Mutating a minibinder against a 4-vinyl reductase 4VR domain protein

A phenylalanine flanked by glycines in a loop marked this site on the target, a 4-vinyl reductase 4VR domain-containing protein from Chloroflexota. Every structure and binding outcome here was computed, not measured.

Target sequence: MSTTINEQQIRDLIQSHSVLLARDGLATLYENIFKMAGFGLGGILYNAGKKAGEQGVAILQNELGLSGEDLLRAALIGFNHSGWGQAELERTDGTLRVHVYNSALAGTMQSKKPVCHPIAGYMAGFLEAALGRSVKVRETACVASGSDHCIFEVD

Starting binder, 93 residues: SKKLRKRAKKFLKELKKVLEEHGFDDVAEELEDEDEREIMIKFLVKNGEKGFAAIEALMAEIEEGGKKKFSNNDVLLKILAIQATLDAEAAAQ

Structure prediction before any mutation:
Amino acid sequence: MSTTINEQQIRDLIQSHSVLLARDGLATLYENIFKMAGFGLGGILYNAGKKAGEQGVAILQNELGLSGEDLLRAALIGFNHSGWGQAELERTDGTLRVHVYNSALAGTMQSKKPVCHPIAGYMAGFLEAALGRSVKVRETACVASGSDHCIFEVD
Amino acid sequence: SKKLRKRAKKFLKELKKVLEEHGFDDVAEELEDEDEREIMIKFLVKNGEKGFAAIEALMAEIEEGGKKKFSNNDVLLKILAIQATLDAEAAAQ
């Protein structure tokens, strides 16, 4: 049992570093951004997410003193209370997958390709900062593409 | 045009090579994705010589400045802006 993680502290931290947006408003904004479709849009959105993930590590480390597995657990708690979706980790045969249910980004979109670029980027930026090595995250299944939930593979 | 599509495909292989040679591997990887590549092919076919010329000018900037002047994100933004500008001009015609 870890006594360094307090869900209320995570919720308070989210509240102090966040603004409230209605899920339908966020989804509409994202869908409209996606209608500007062109080469490179996904990469730009991934990179924006990556910057946010780096900042997320810094907040957790500086304000809560977290490291290692406690940092990852706090990130999951934060994600699951943020309204972006519900994340579950799968660690199998040295592979890390993140399952995201009820994505705030993908739930109202239809695309032949995965669309949750900022979420994938956030995971990559967070993990790069936390692990100190290059990390790529690929969304390999997406609600917008017909899957029942989104799956992200960490390389 | 089938001739323009062939030209566009060959041109994008050249763009990918320039990106890789100057350290823009993230951008080059976007061109490995079949659907992303198709977006660029359609853009080039739609805009013809103006499209090719705009991307050629960008390649020249990349060759001159490289990673000293641009990030991967800067290059992605430049390509997206070129697409938006020329597609808007084509629609106005």

Binder helices 2, 3 and 5 surrounded that phenylalanine, target Phe39. Helix 5 also lay against the target's Gly43, Ile44 and Asn47, while binder Glu29 and Asp33 formed salt bridges with target Lys136 and Lys113, respectively. Each trial mutated the running best, initially this starting binder.

Trial 1. With Lys67 to Ala, Asn73 to Ala and Gln83 to Met in place, the binder was predicted to bind far worse. No reliable pose emerged. Loop residue Lys67 had made no steady contact, but in helix 5, Asn73 had hydrogen-bonded to target Asn47 and Gln83 to the target's Phe39 backbone. Losing those amides may have mattered, though no mutation was isolated.

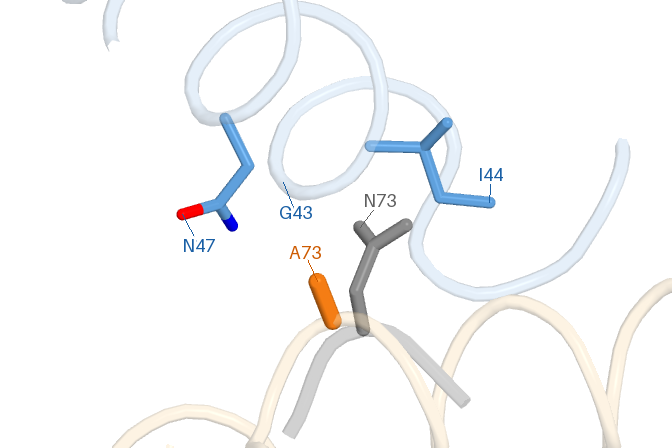
Asn73 to Ala near target Gly43, Ile44 and Asn47, with the old side chain gray, the new one orange and target residues blue. Dashes in these pictures mark polar contacts in a single prediction; some don't hold up in repeat predictions, and the text doesn't count them.

Trial 2. In the computational screen, Glu30 to Asp left binding about unchanged. Both acids packed against target Phe39 from helix 2, suggesting that the extra carbon of glutamate was dispensable. The starting binder remained the running best.

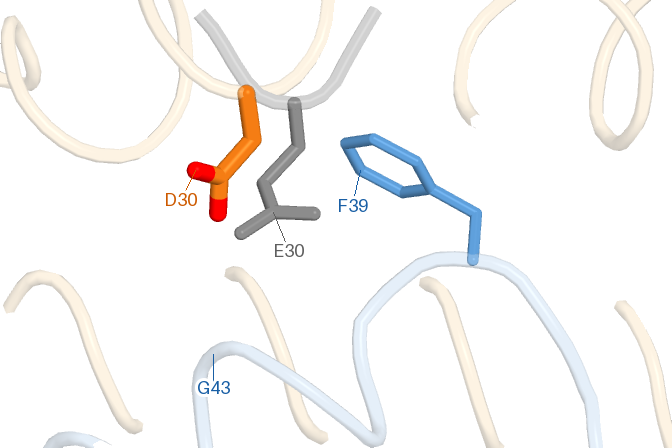
Glu30 to Asp beside target Phe39 and Gly43.

Trial 3. The binder carrying Glu30 to Ile and Glu36 to Asp was predicted to underperform the running best. Both positions still touched target Phe39. Ile30 also reached target Gly40, Asp36 in helix 3 hydrogen-bonded to that glycine's backbone, and binder Asp35 gained a salt bridge with target Lys113. Although binder Gln83 lost contact with target Gly38, these changes did not readily explain the decline.

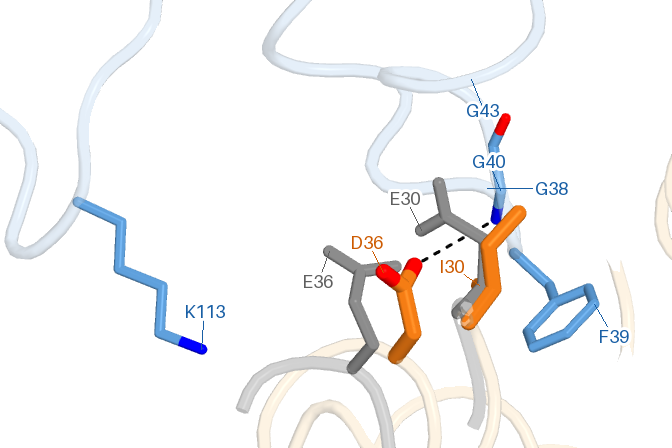
Glu30 to Ile and Glu36 to Asp around target Phe39 and Gly40.

Trial 4. Given Glu36 to Ser and Leu76 to Tyr, the binder was expected to bind about as before. Serine kept the contact with target Phe39 despite its small size. On helix 5, tyrosine covered target Gly43 and Ile44 as leucine had, and added Gly40. The pair was tolerated but not kept.

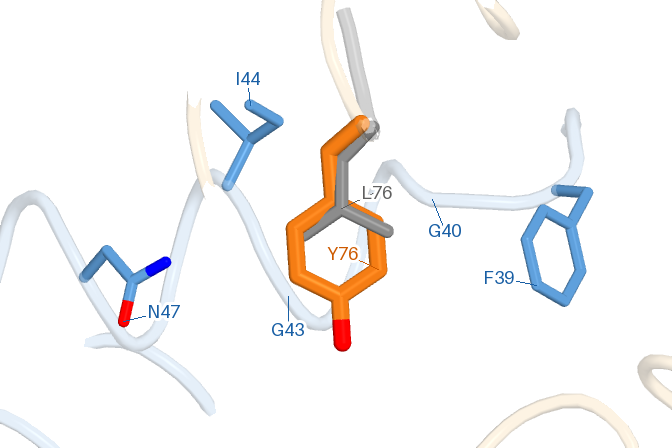
Leu76 to Tyr against target Gly40, Gly43 and Ile44.

Trial 5. With Asp33 to Glu in place, predicted binding stayed about the same. The longer loop side chain lost the salt bridge with target Lys113, while binder Glu30 gained a hydrogen bond to the target's Gly43 backbone. Either the bridge contributed little or the new bond offset its loss.

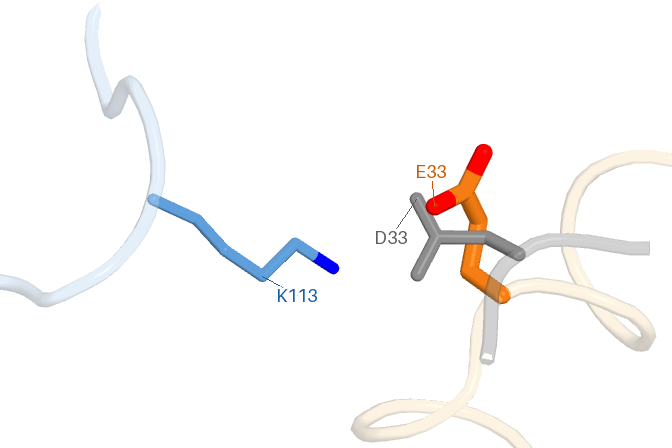
Asp33 to Glu near target Lys113.

Trial 6. Asp26 to Leu with Glu36 to Trp was predicted to weaken binding greatly. The complex could not be modelled with confidence. Asp26 in helix 2 had only grazed target Lys136, whereas Glu36 had packed against target Phe39. The large indole may have crowded that loop, although the leucine could also have contributed.

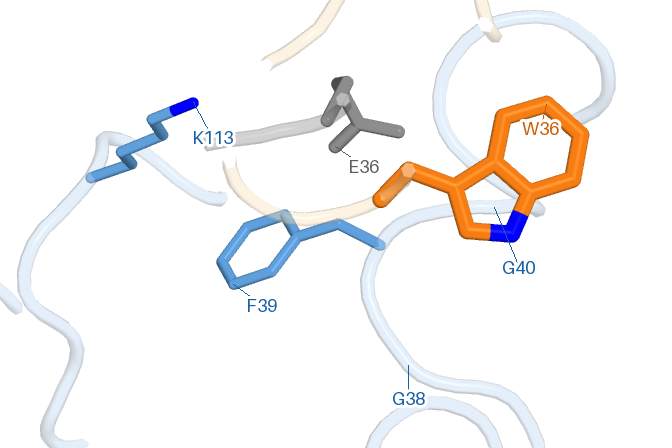
Glu36 to Trp beside target Gly38, Phe39 and Gly40.

Trial 7. The binder carrying Glu36 to Pro and Gln83 to Ala fell far below the running best in predicted binding. Its placement was uncertain. Both original residues had touched target Phe39. Proline could have disturbed helix 3, and alanine could not reproduce glutamine's hydrogen bond, so either might have been responsible.

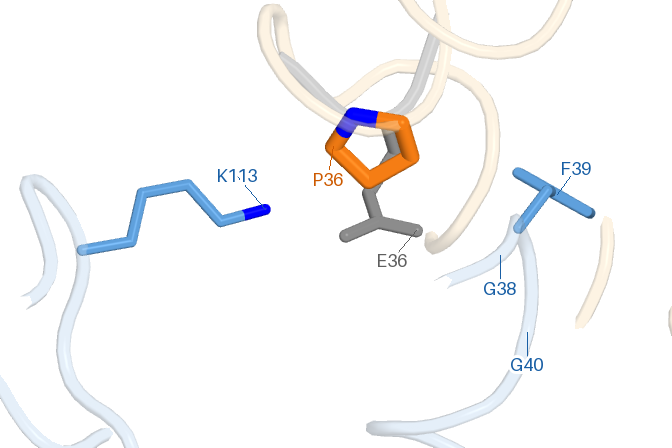
Glu36 to Pro, laid onto the earlier design's pose, near target Gly38, Phe39 and Gly40.

Trial 8. Given Glu30 to Asp, Asn73 to Gln and Leu80 to Arg, the binder was expected to bind much as before. Asp30 still touched target Phe39, and Gln73 touched target Asn47 without the former hydrogen bond. On helix 5, Arg80 kept leucine's packing on target Gly38 and Ile44 and hydrogen-bonded to the target backbone at Ala37, Gly38 and Phe39. Binder Gln83 lost its packing on that loop, so gains and losses may have cancelled.

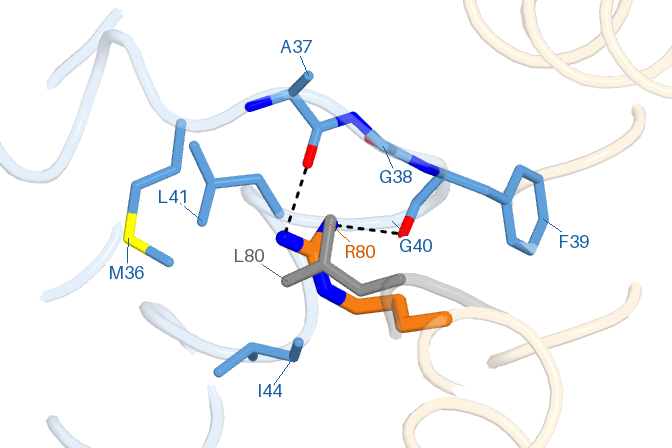
Leu80 to Arg beside target Ala37, Gly38, Phe39 and Ile44.

Trial 9. With Asp26 to Asn, Asp35 to Glu and Leu80 to Asn in place, modelled binding was about unchanged. Asn26 made no steady contact, and Glu35 in helix 3 lay against target Lys113 as aspartate had. Asn80 stayed on target Ile44 but traded packing on Gly38 for a hydrogen bond to the Phe39 backbone. Position 80 again accepted a polar side chain without evident benefit.

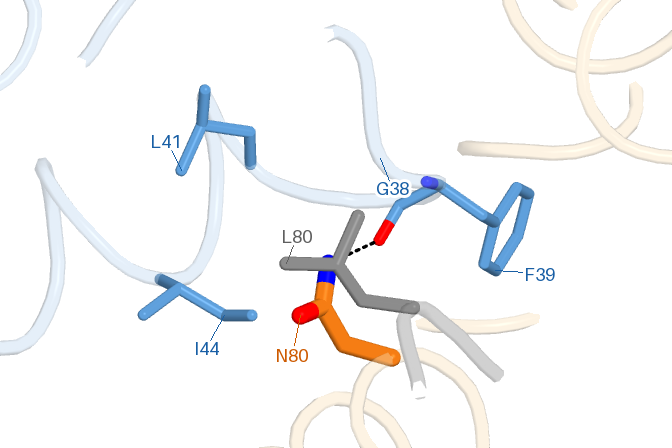
Leu80 to Asn beside target Gly38, Phe39 and Ile44.

Trial 10. Glu36 to Phe alone was predicted to weaken binding sharply. No dependable pose replaced the one in which glutamate touched target Phe39. Aromatic rings often pack well together, but this result and the earlier tryptophan variant suggested too little room for a ring here.

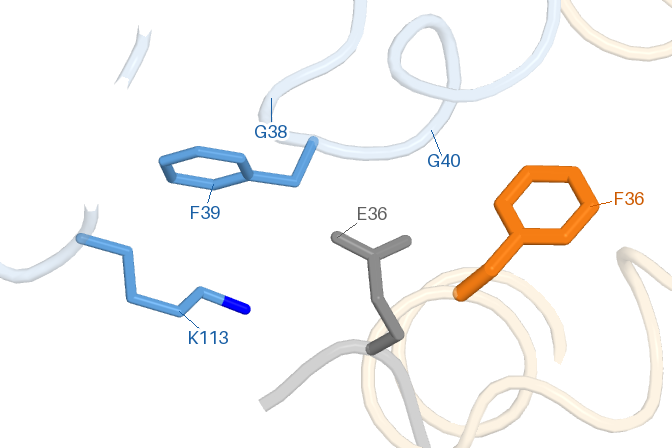
Glu36 to Phe next to target Gly38, Phe39 and Gly40.

Trial 11. The binder carrying Glu30 to Asp, Glu36 to Ser and Ala84 to Lys was predicted to outperform the running best, and replaced it. Asp30 and Ser36 both stayed against target Phe39. Where alanine had made no steady contact, Lys84 reached from helix 5 to pack on target Met36 and hydrogen-bond to the target backbone at Met36 and Ala37. Binder Asp35 also gained a salt bridge with target Lys113. Lysine's amine suits exposed backbone carbonyls, making it a plausible contributor, but it was never tested alone.

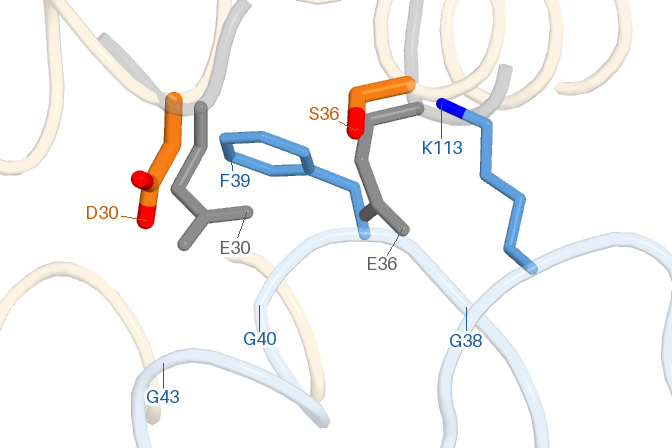
Glu30 to Asp and Glu36 to Ser around target Phe39 and Gly40.

Trial 12. Given Asp35 to Pro, the binder was expected to bind far worse than the new running best. Proline still touched target Lys113 but could not form the salt bridge, and a new bridge from binder Asp30 to target Lys136 did not compensate. The missing charge, a constrained helix 3 backbone, or both could have caused the drop.

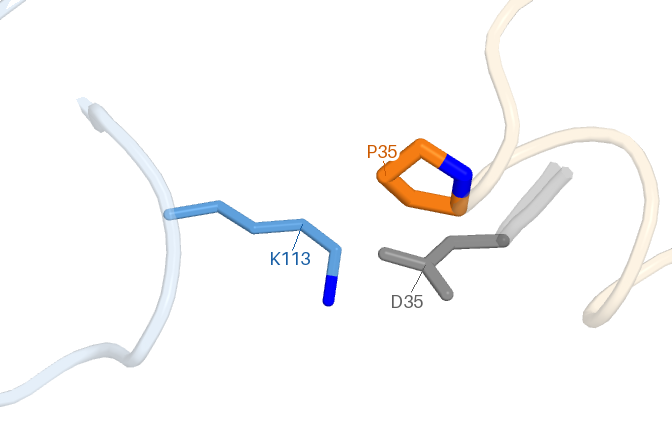
Asp35 to Pro beside target Lys113.

Trial 13. With Asp30 to Met and Leu76 to Pro in place, predicted binding was far weaker. No convincing pose was found. Asp30 had touched target Phe39, and Leu76 had by now spanned target Phe39, Gly40, Gly43 and Ile44. Proline lacks the backbone hydrogen that a helix needs and probably distorted helix 5, though methionine's effect was not separated.

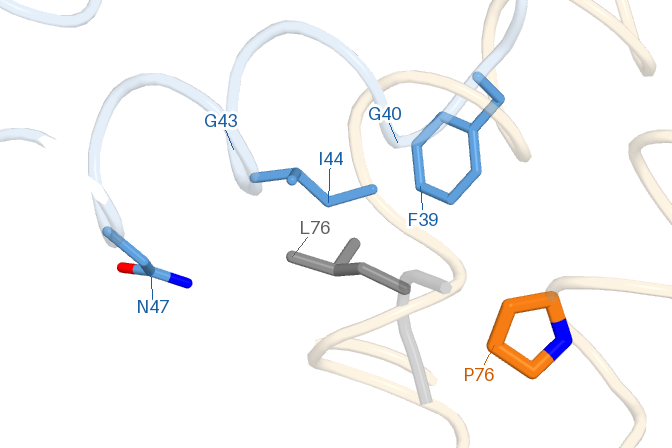
Leu76 to Pro, laid onto the earlier design's pose, near target Phe39, Gly40, Gly43 and Ile44.

Trial 14. Leu80 to Phe was predicted to strengthen binding, and became part of the running best. In the preceding design, leucine had packed on target Gly38 and Leu41. Phenylalanine kept both and added target Met36 and Ile44, although binder Leu76 lost touch with target Gly40. The broader ring probably filled this hydrophobic patch more completely.

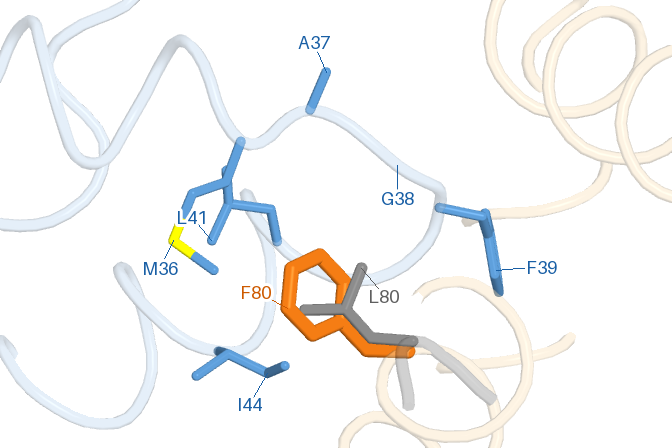
Leu80 to Phe among target Met36, Gly38, Leu41 and Ile44.

Trial 15. The binder carrying Asn73 to Arg and Leu77 to Asp trailed the running best by a wide margin in predicted binding. Arg73 lost the hydrogen bond and only brushed target Asn47. Asp77, also on helix 5, scarcely reached target Ile44, where leucine had packed. Since trial 8 had tolerated losing that bond, a charge beside nonpolar Ile44 was a plausible, unproven cause.

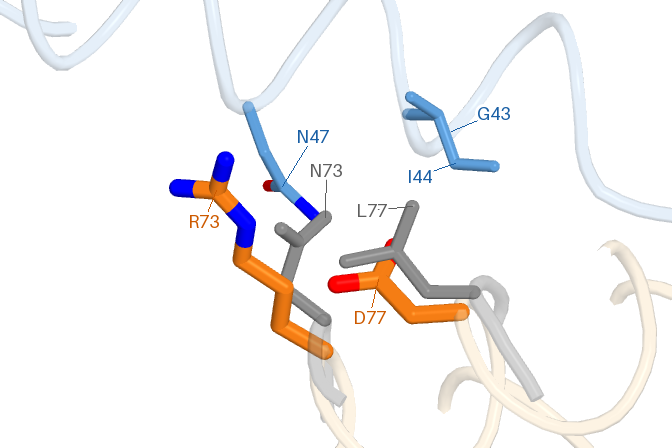
Asn73 to Arg and Leu77 to Asp near target Ile44 and Asn47.

Trial 16. Given Asp30 to Asn, Asp35 to Ala and Leu76 to Arg, the binder was expected to bind much more weakly. Its position on the target was unresolved. Alanine removed the acid that had paired with target Lys113, arginine put a charge where leucine had covered target Phe39, Gly43 and Ile44, and asparagine neutralized another neighbor of Phe39. Their effects could not be separated.

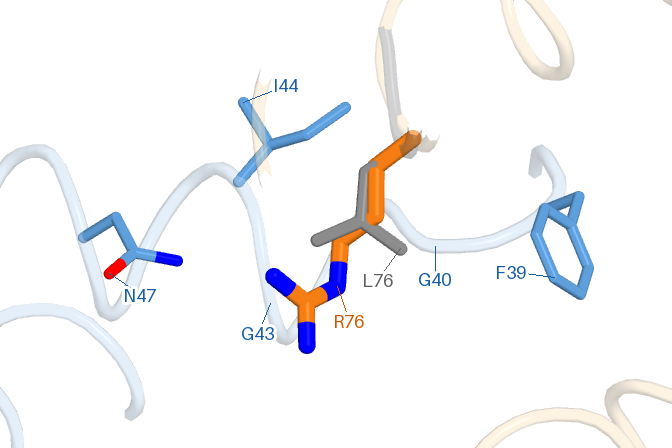
Leu76 to Arg near target Phe39, Gly43 and Ile44.

Trial 17. With Asp30 to Met and Gln83 to Met in place, the binder was predicted to bind far worse. There was no trustworthy pose. Both original residues had packed on target Phe39, and methionine could not replace glutamine's hydrogen bond to its backbone. Every variant lacking Gln83 had fared this poorly, but each carried other mutations, and Met30 had also appeared in trial 13.

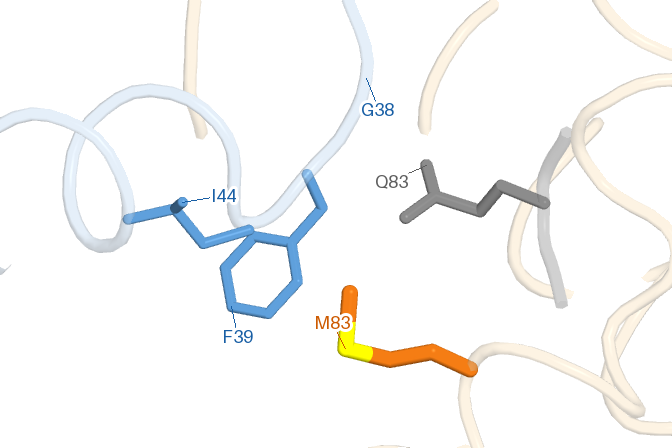
Gln83 to Met, laid onto the earlier design's pose, near target Gly38, Phe39 and Ile44.

Trial 18. Leu76 to Tyr with Leu77 to Ile was predicted to strengthen binding, and both were kept. Tyr76 exchanged leucine's contact with target Phe39 for Gly40 while holding Gly43 and Ile44, and Ile77 stayed on target Ile44. A flat ring can lie close against glycines, but Tyr76 had brought no gain in trial 4. The benefit may therefore have depended on Ile77 or on other mutations adopted since.

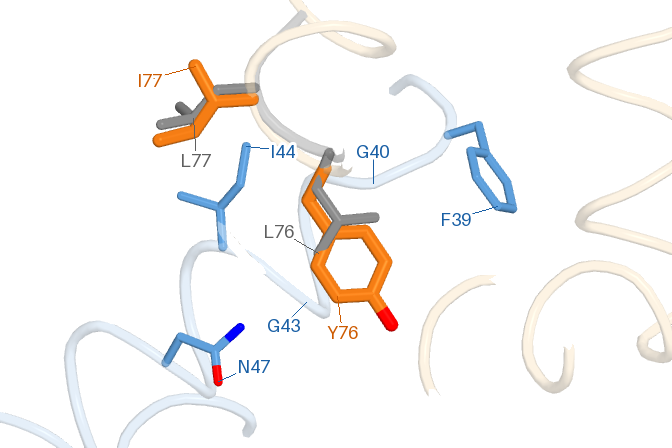
Leu76 to Tyr and Leu77 to Ile against target Gly40, Gly43 and Ile44.

That design was the overall best, with a confidently modelled interface and far better predicted binding than the start. It carried Asp30, Ser36, Tyr76, Ile77, Phe80 and Lys84.

Final binder: SKKLRKRAKKFLKELKKVLEEHGFDDVAEDLEDEDSREIMIKFLVKNGEKGFAAIEALMAEIEEGGKKKFSNNDVYIKIFAIQKTLDAEAAAQ

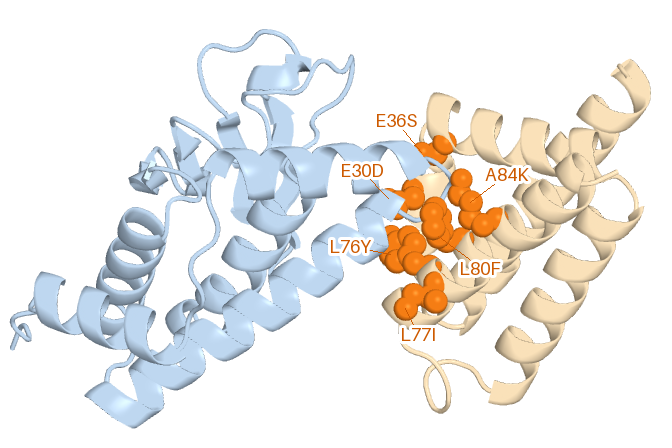
The final complex, with the target pale blue, the binder pale orange and side chains that differ from the start as orange spheres.

The predictions favored enclosing target Phe39 with binder Val27, Leu31, Ile39, Met40 and Ile79, alongside short polar residues at 30 and 36. On helix 5, they favored aromatic rings at 76 and 80 and an aliphatic side chain at 77, covering the glycines and the nonpolar surface around target Leu41 and Ile44. Only Phe80 showed a predicted gain on its own. The favored polar contacts came from binder Gln83 and Lys84 to the target's backbone between Met36 and Phe39, from an amide at 73 to target Asn47, and from binder acids, notably Asp35, to target Lys113 and Lys136.

The predictions argued directly against phenylalanine at binder position 36 and proline at 35. Combined mutations also cautioned against tryptophan at 36, proline at 36 or 76, large nonpolar residues at 30, charges at 76 or 77, and any loss of Gln83.